The target is ADP-ribosylation factor 1 from Hexamita inflata.

Target sequence: MNFCTKCKKVQEVRVLMLGLGGSGKTALLYQWKLGELITTIPTIGLNIEQVKIKNISLNIWDVGGQERMRPLWRHYLSSIHNNVLFFVINSAERDQRVIYETKNQLLNLLENQLKFHSIPILIIFNKTDLNNSLTNEEIEEEYDFKIGESELKIHSVHKIKVMRTSALNSDCLPEIMDWVQLIILKKKKF

Starting minibinder sequence: MTKEERELAEQIEDYLQAISKHLKYVFKIRGKVDPQDVKLLESLTKEAVKILEKLEKAVKENNQ

Every structure and outcome here is computed, and none comes from a binding experiment.

## Mutant 1: D14I/H22Q

Computed ranking places D14I/H22Q above the starting design, so it becomes the baseline. In the binder's first helix, Ile14 gives up the salt bridge from Asp14 to target Arg68, keeps the packing on Arg68 and Met69, and also reaches Leu72. Gln22 hydrogen-bonds to target Trp61, where His22 simply packed. Either the wider nonpolar contact or the new bond could account for the gain.

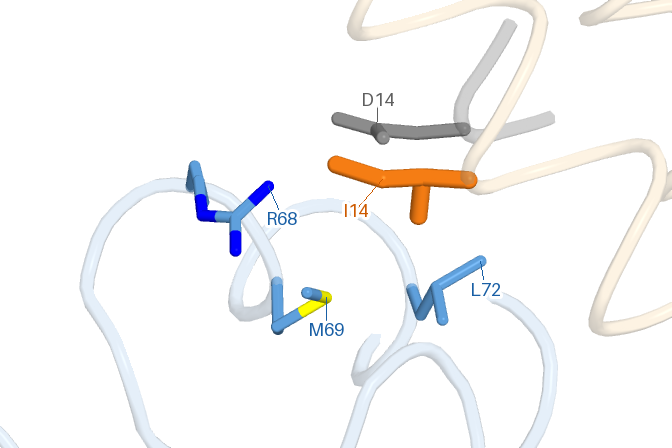
D14I beside target Arg68, Met69 and Leu72, with the old side chain gray, the new one orange and the target's residues blue. These views use one predicted model apiece and draw its polar contacts as dashes; only those that persist from model to model count as bonds in the text.

## Mutant 2: A18L/K21Q/Y25W/L40V

A18L/K21Q/Y25W/L40V is predicted to be a far weaker binder than the baseline, and no reliable pose emerges. All four swaps alter contacts: Ala18 lies against target Leu72, Lys21 against Leu46, Tyr25 against Ile48 and Trp61, and Leu40 against the stretch from His75 to Ile80. Crowding at binder positions 18 and 25 is plausible, but cannot be checked without a pose.

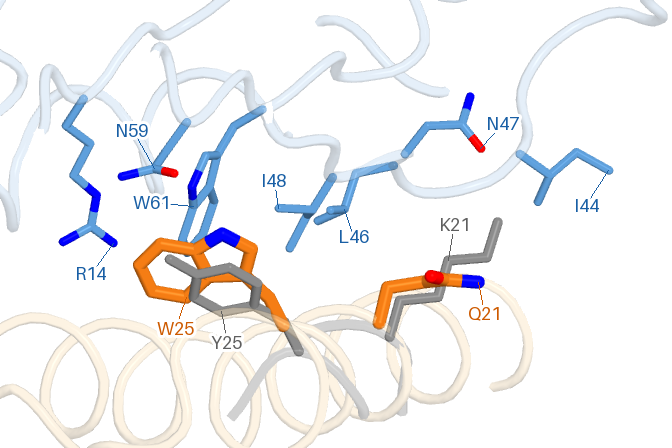
Y25W and K21Q, with target residues including Leu46, Ile48 and Trp61.

## Mutant 3: K21E/R30Y

The predicted outcome of K21E/R30Y is a loss in target engagement. Binder Lys21 hydrogen-bonds to the backbone of target Ile44 and Leu46, whereas Glu21 shifts along the strand to the backbone of Ile48. Tyr30 makes no lasting contact, forfeiting the salt bridge from Arg30 to target Glu12. Binder Gln22 also loses its bond to Trp61, so several polar losses may add up.

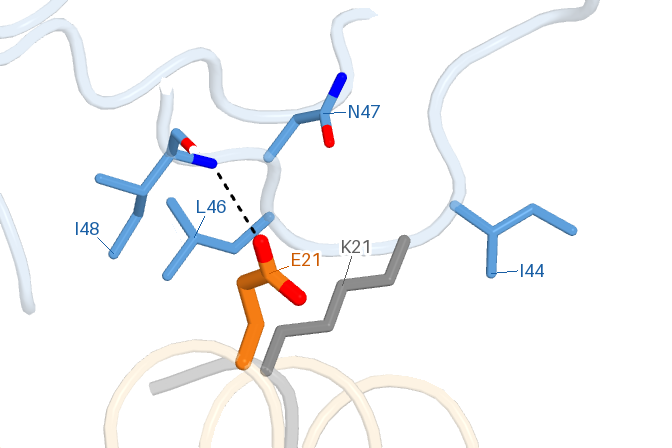
K21E with target Ile44, Leu46, Asn47 and Ile48.

## Mutant 4: Y25F/L44I

Computationally, the binder carrying Y25F/L44I compares unfavorably with the baseline. Phe25 still packs on target Ile48 and Trp61 and adds Asn59, while Ile44 in the binder's second helix meets target His75 and Tyr76 just as leucine does. These similar contacts leave the decline unexplained, though the missing tyrosine hydroxyl or isoleucine's lower helix propensity could contribute.

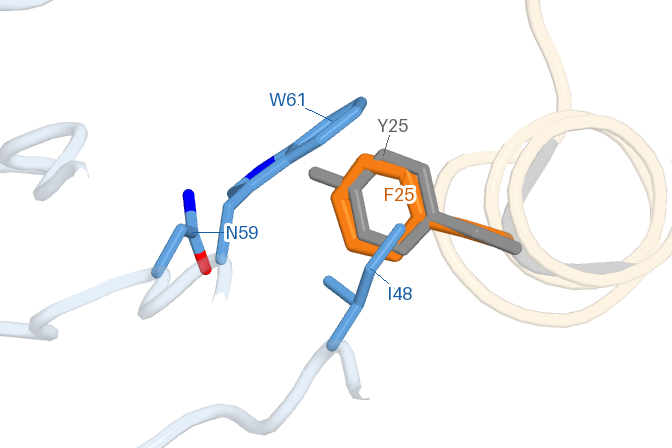
Y25F with target Ile48, Asn59 and Trp61.

## Mutant 5: I14D/S20D/K39R/K50R

Under I14D/S20D/K39R/K50R, predicted affinity holds about steady, and the baseline is kept. Binder Asp14 regains its salt bridge to target Arg68 but loses Leu72. Asp20 makes no stable contact, Arg39 bonds to the backbone of target Ser79, and Arg50 sits near the like charge of target Arg74. Binder Glu13 and Asp34 also gain salt bridges, so gains and losses may cancel. In this combination, isoleucine at position 14 is dispensable.

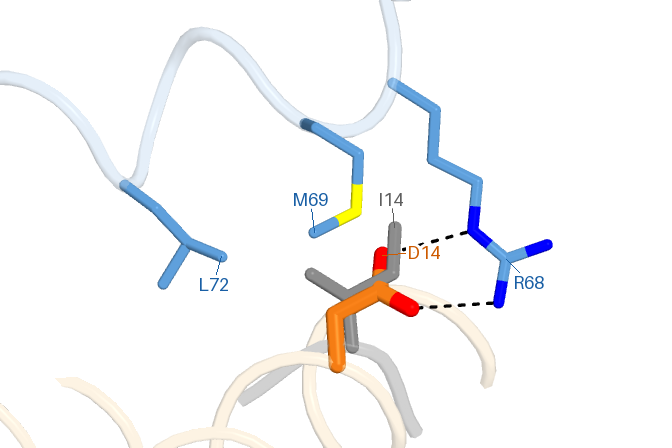
I14D with target Arg68, Met69 and Leu72.

## Mutant 6: Q22F/L44W

Modelling puts Q22F/L44W far below the baseline and finds no dependable binding arrangement. Phenylalanine cannot make the hydrogen bond from binder Gln22 to target Trp61. Tryptophan is much larger than the binder's Leu44, which already rests against target His75 and Tyr76. Two added aromatic groups may be more than this part of the interface can hold.

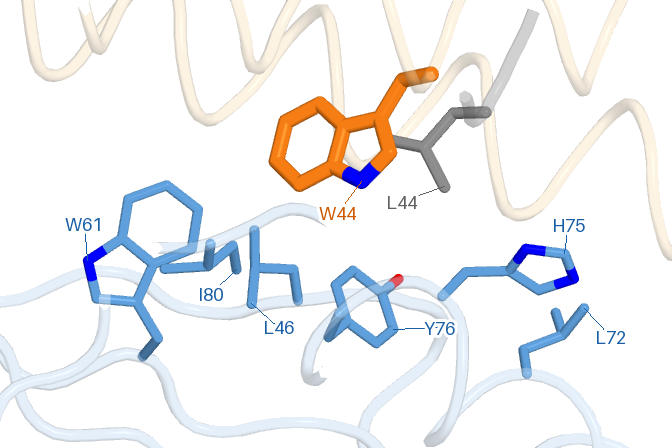
L44W with target residues including Trp61, His75 and Tyr76.

## Mutant 7: Q17Y/F27I

Q17Y/F27I is expected to bind more strongly than the baseline, and takes its place. Binder Gln17 only grazes target Ile44, but Tyr17 packs on both Ile44 and Leu46, a nonpolar patch well suited to a broad ring. Position 27 has no lasting target contact with either side chain. Tyr17 is thus the likelier contributor, although it is not tested alone. The gain comes even as binder Lys21 loses both backbone hydrogen bonds.

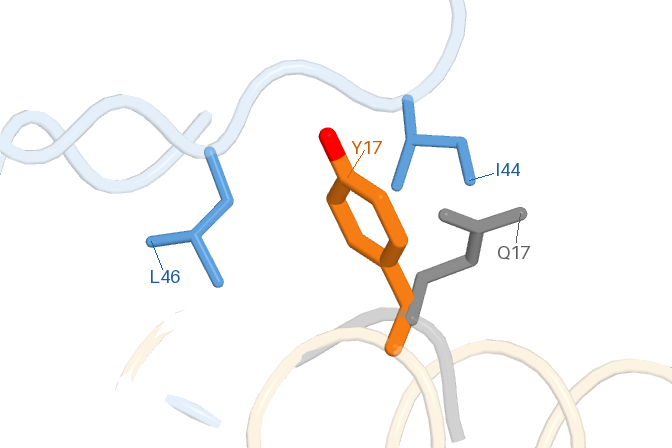
Q17Y with target Ile44 and Leu46.

## Mutant 8: K21Q/D37F/L40A/L44I

For K21Q/D37F/L40A/L44I, the computed result is a large loss. Binder Phe37 packs on target Ile48 and Trp61 but sacrifices the salt bridge from Asp37 to Arg14. Gln21 scarcely reaches target Leu46, the smaller Ala40 loses His75 while picking up Ile80, and binder Ile44 adds Tyr76 to its His75 contact. Binder Tyr25 and Gln22 lose their hold on Trp61, suggesting that the new ring disturbs its established partners.

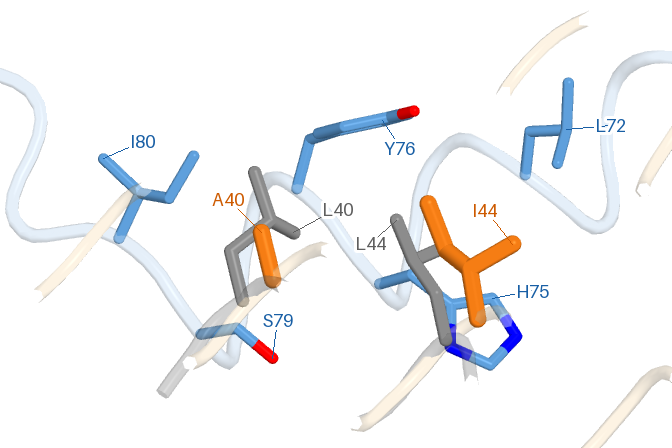
L40A and L44I with target Leu72, His75, Tyr76, Ser79 and Ile80.

## Mutant 9: E47G/A58V

In the model, E47G/A58V binds comparably to the baseline and is not adopted. Glycine removes the salt bridge from binder Glu47 to target Arg74 and most of its packing on His75. Position 58 has no steady target contact before or after. The bridge seems to add little, as is common when charged partners can be well solvated instead.

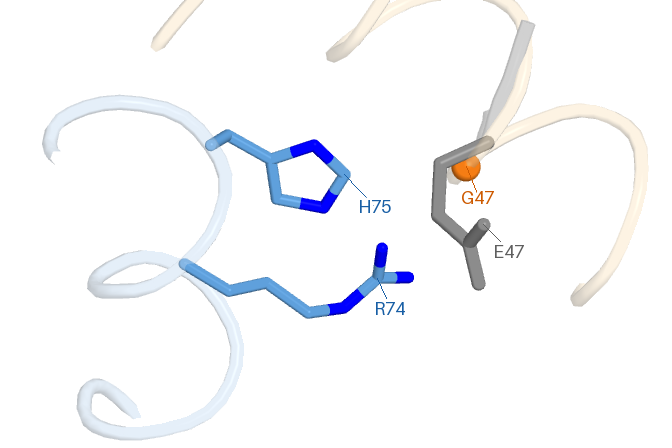
E47G with target Arg74 and His75.

## Mutant 10: Y17L/A18I/Y25L/E47A

With Y17L/A18I/Y25L/E47A, expected affinity drops sharply. Binder Leu17 loses target Leu46 and hardly meets Ile44, while Leu25 keeps Ile48 and Trp61 but loses Asn59. The bulkier Ile18 adds target Gly45 to its Leu72 contact, and Ala47 gives up the Arg74 bridge. Since that bridge appears expendable, the two lost rings or the extra bulk at position 18 are likelier causes.

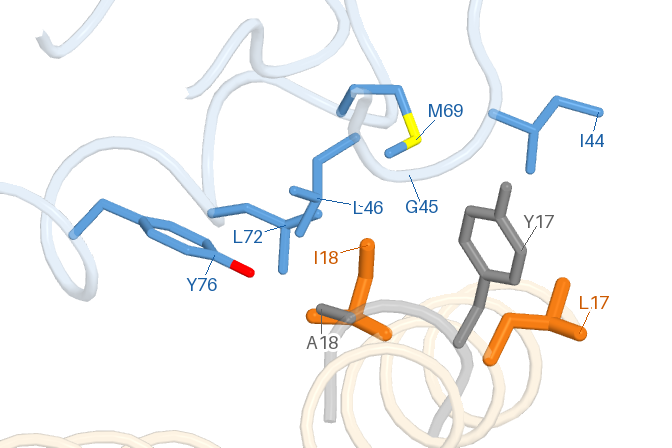
A18I and Y17L with target residues including Ile44, Gly45, Leu46 and Leu72.

## Mutant 11: Y15G/K21R/Y25W/D37L

Y15G/K21R/Y25W/D37L ranks far below the baseline in the prediction, with no trustworthy pose. Glycine removes binder Tyr15, which packs on target Leu72 and His75 and hydrogen-bonds to His75 and the Pro71 backbone. Leu37 cannot form a salt bridge with target Arg14, and Arg21 and Trp25 enlarge side chains facing Leu46 and Trp61, respectively. Any of these could be costly.

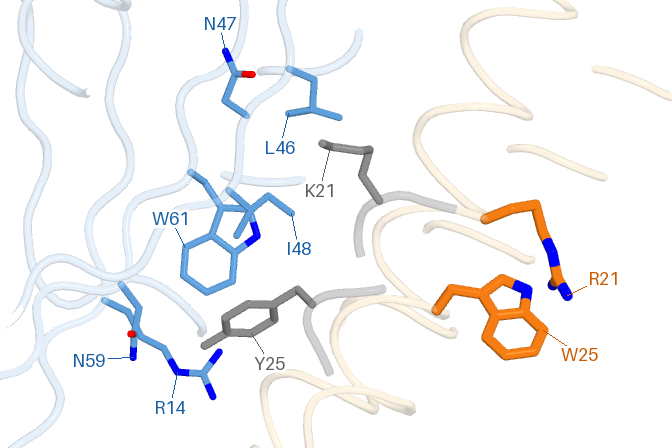
Y25W and K21R, laid onto the baseline's pose, with target residues including Leu46, Ile48 and Trp61.

## Mutant 12: E47G/K57E

E47G/K57E is modelled as about as effective a binder as the baseline, which stays in place. Binder Gly47 again gives up target Arg74 and just brushes His75, and position 57 makes no stable contact with either charge. The same result with a different companion swap strengthens the inference that Glu47 is optional.

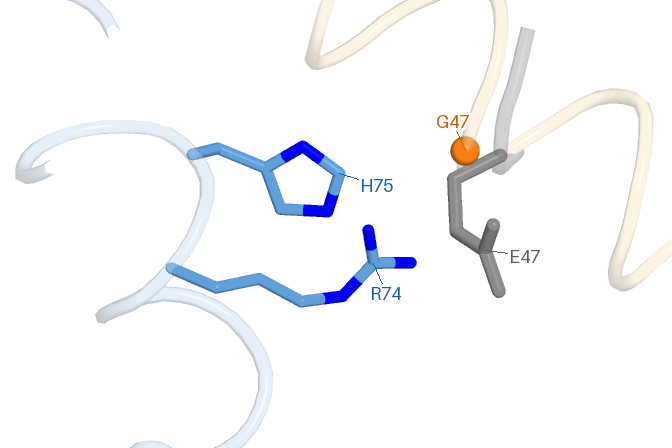
E47G beside target Arg74 and His75.

## Mutant 13: A18T/Y25F

The modelled effect of A18T/Y25F on target engagement is a loss. Binder Thr18 adds target Tyr76 to its Leu72 contact, while Phe25 keeps Ile48 and Trp61 but loses Asn59. Binder Tyr17 and Lys21 both stop packing on target Leu46, so the larger residue at position 18 may nudge the helix. Both Y25F mutants fall behind, which also hints at a role for the hydroxyl.

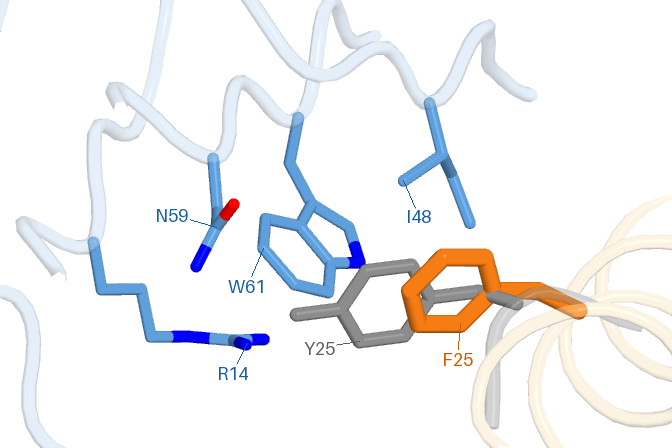
Y25F with target Arg14, Ile48, Asn59 and Trp61.

## Mutant 14: Y17M/Q22L

By computation, Y17M/Q22L binds much less favorably than the baseline. Binder Met17 reaches target Ile44 but not Leu46, and Leu22 packs on Trp61 without glutamine's hydrogen bond. The salt bridges from binder Arg30 and Asp34 to target Glu12 and Arg14 also disappear. Nonpolar character alone seems insufficient here, with ring shape and hydrogen bonding probably mattering too.

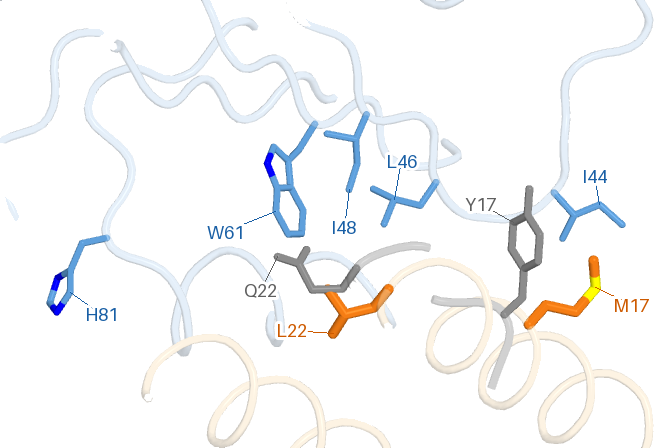
Q22L and Y17M with target residues including Ile44, Leu46 and Trp61.

## Mutant 15: I14N/L40A

Under I14N/L40A, predicted affinity falls steeply and the pose becomes uncertain. Binder Asn14 offers neither isoleucine's nonpolar surface for target Met69 and Leu72 nor aspartate's charge for Arg68. Ala40 removes most of the leucine side chain that packs on target His75 and Tyr76. Weakening a contact on each binder helix at once may explain the size of the drop.

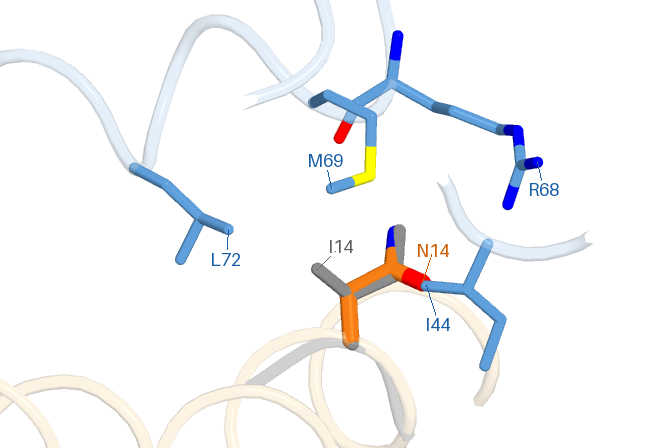
I14N, laid onto the baseline's pose, with target Ile44, Arg68, Met69 and Leu72.

## Mutant 16: Q36E/S43Q

The computed ranking leaves Q36E/S43Q far beneath the baseline. Binder Gln36 packs on target His81 and bonds to its backbone, whereas Glu36 forms a salt bridge with Arg14 instead. Gln43 trades the hydrogen bond from Ser43 to target His75 for bonds to Ser78 and Ser79. The new contacts look reasonable, so the loss has no clear explanation, though the original partners may seat the second helix better.

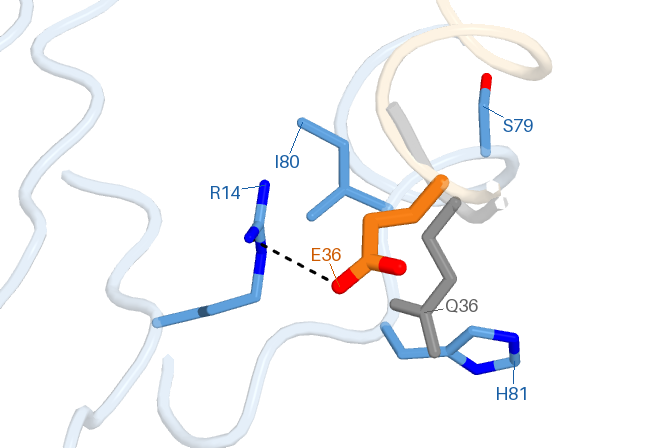
Q36E with target Arg14, Ser79, Ile80 and His81.

## Mutant 17: A9I/K39R/K46E/K54E

A9I/K39R/K46E/K54E is predicted to be a stronger binder and becomes the baseline. The contacts do not explain why: binder Arg39 only skims target His81, and positions 9, 46 and 54 have no lasting target contact before or after. The two lysine-to-glutamate swaps make the binder more negative, which might suit the arginines around the site, but none of the four is tested alone.

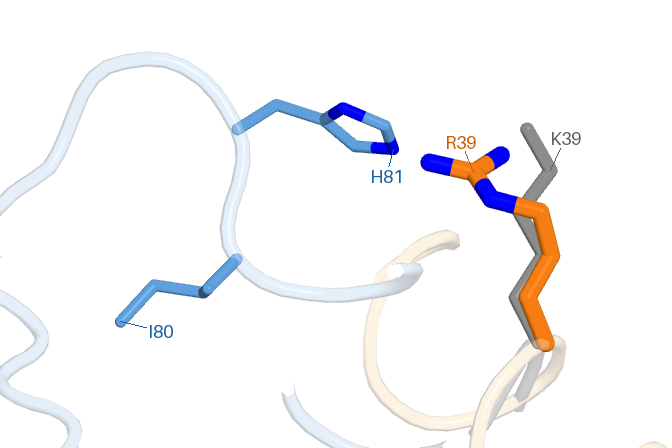
K39R with target Ile80 and His81.

## What the target wants

The best design combines D14I/H22Q, Q17Y/F27I and A9I/K39R/K46E/K54E. It has a confidently modelled interface and is predicted to bind far better than the starting design.

Final sequence: MTKEERELIEQIEIYLYAISKQLKYVIKIRGKVDPQDVRLLESLTEEAVKILEELEKAVKENNQ

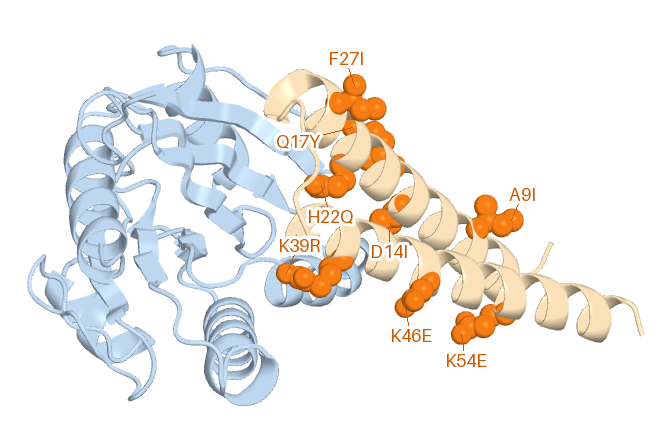
The final complex, with the target pale blue, the binder pale orange and the side chains that differ from the start as orange spheres.

Because swaps come in groups, preferences at single positions remain inferences. On the binder's first helix, the predictions favor three tyrosines: Tyr15 against target Leu72 and His75, Tyr17 over Ile44 and Leu46, and Tyr25 on Ile48 and Trp61, with a hydrogen bond to Asn59 in the final model. Among them, they favor a small Ala18 against target Leu72, Lys21 along Leu46 and a hydrogen-bonding Gln22 at Trp61. Binder position 14 accommodates either isoleucine for packing or aspartate for pairing with target Arg68.

On the second helix, the predictions favor Leu40 and Leu44 against the target helix bearing His75, a short Ser43 bonding to that histidine, and a neutral Gln36. Binder Asp34 and Asp37 pair with target Arg14, and binder Arg30 with target Glu12. The bridge from binder Glu47 to target Arg74 appears optional.

The predictions disfavor mutants that enlarge binder Ala18, shrink Leu40, put a nonpolar residue at position 22 or 37, or replace Lys21, Leu44 or any of the three tyrosines, even conservatively. An added salt bridge or aromatic contact is no assurance of a predicted gain when existing contacts are lost along the way.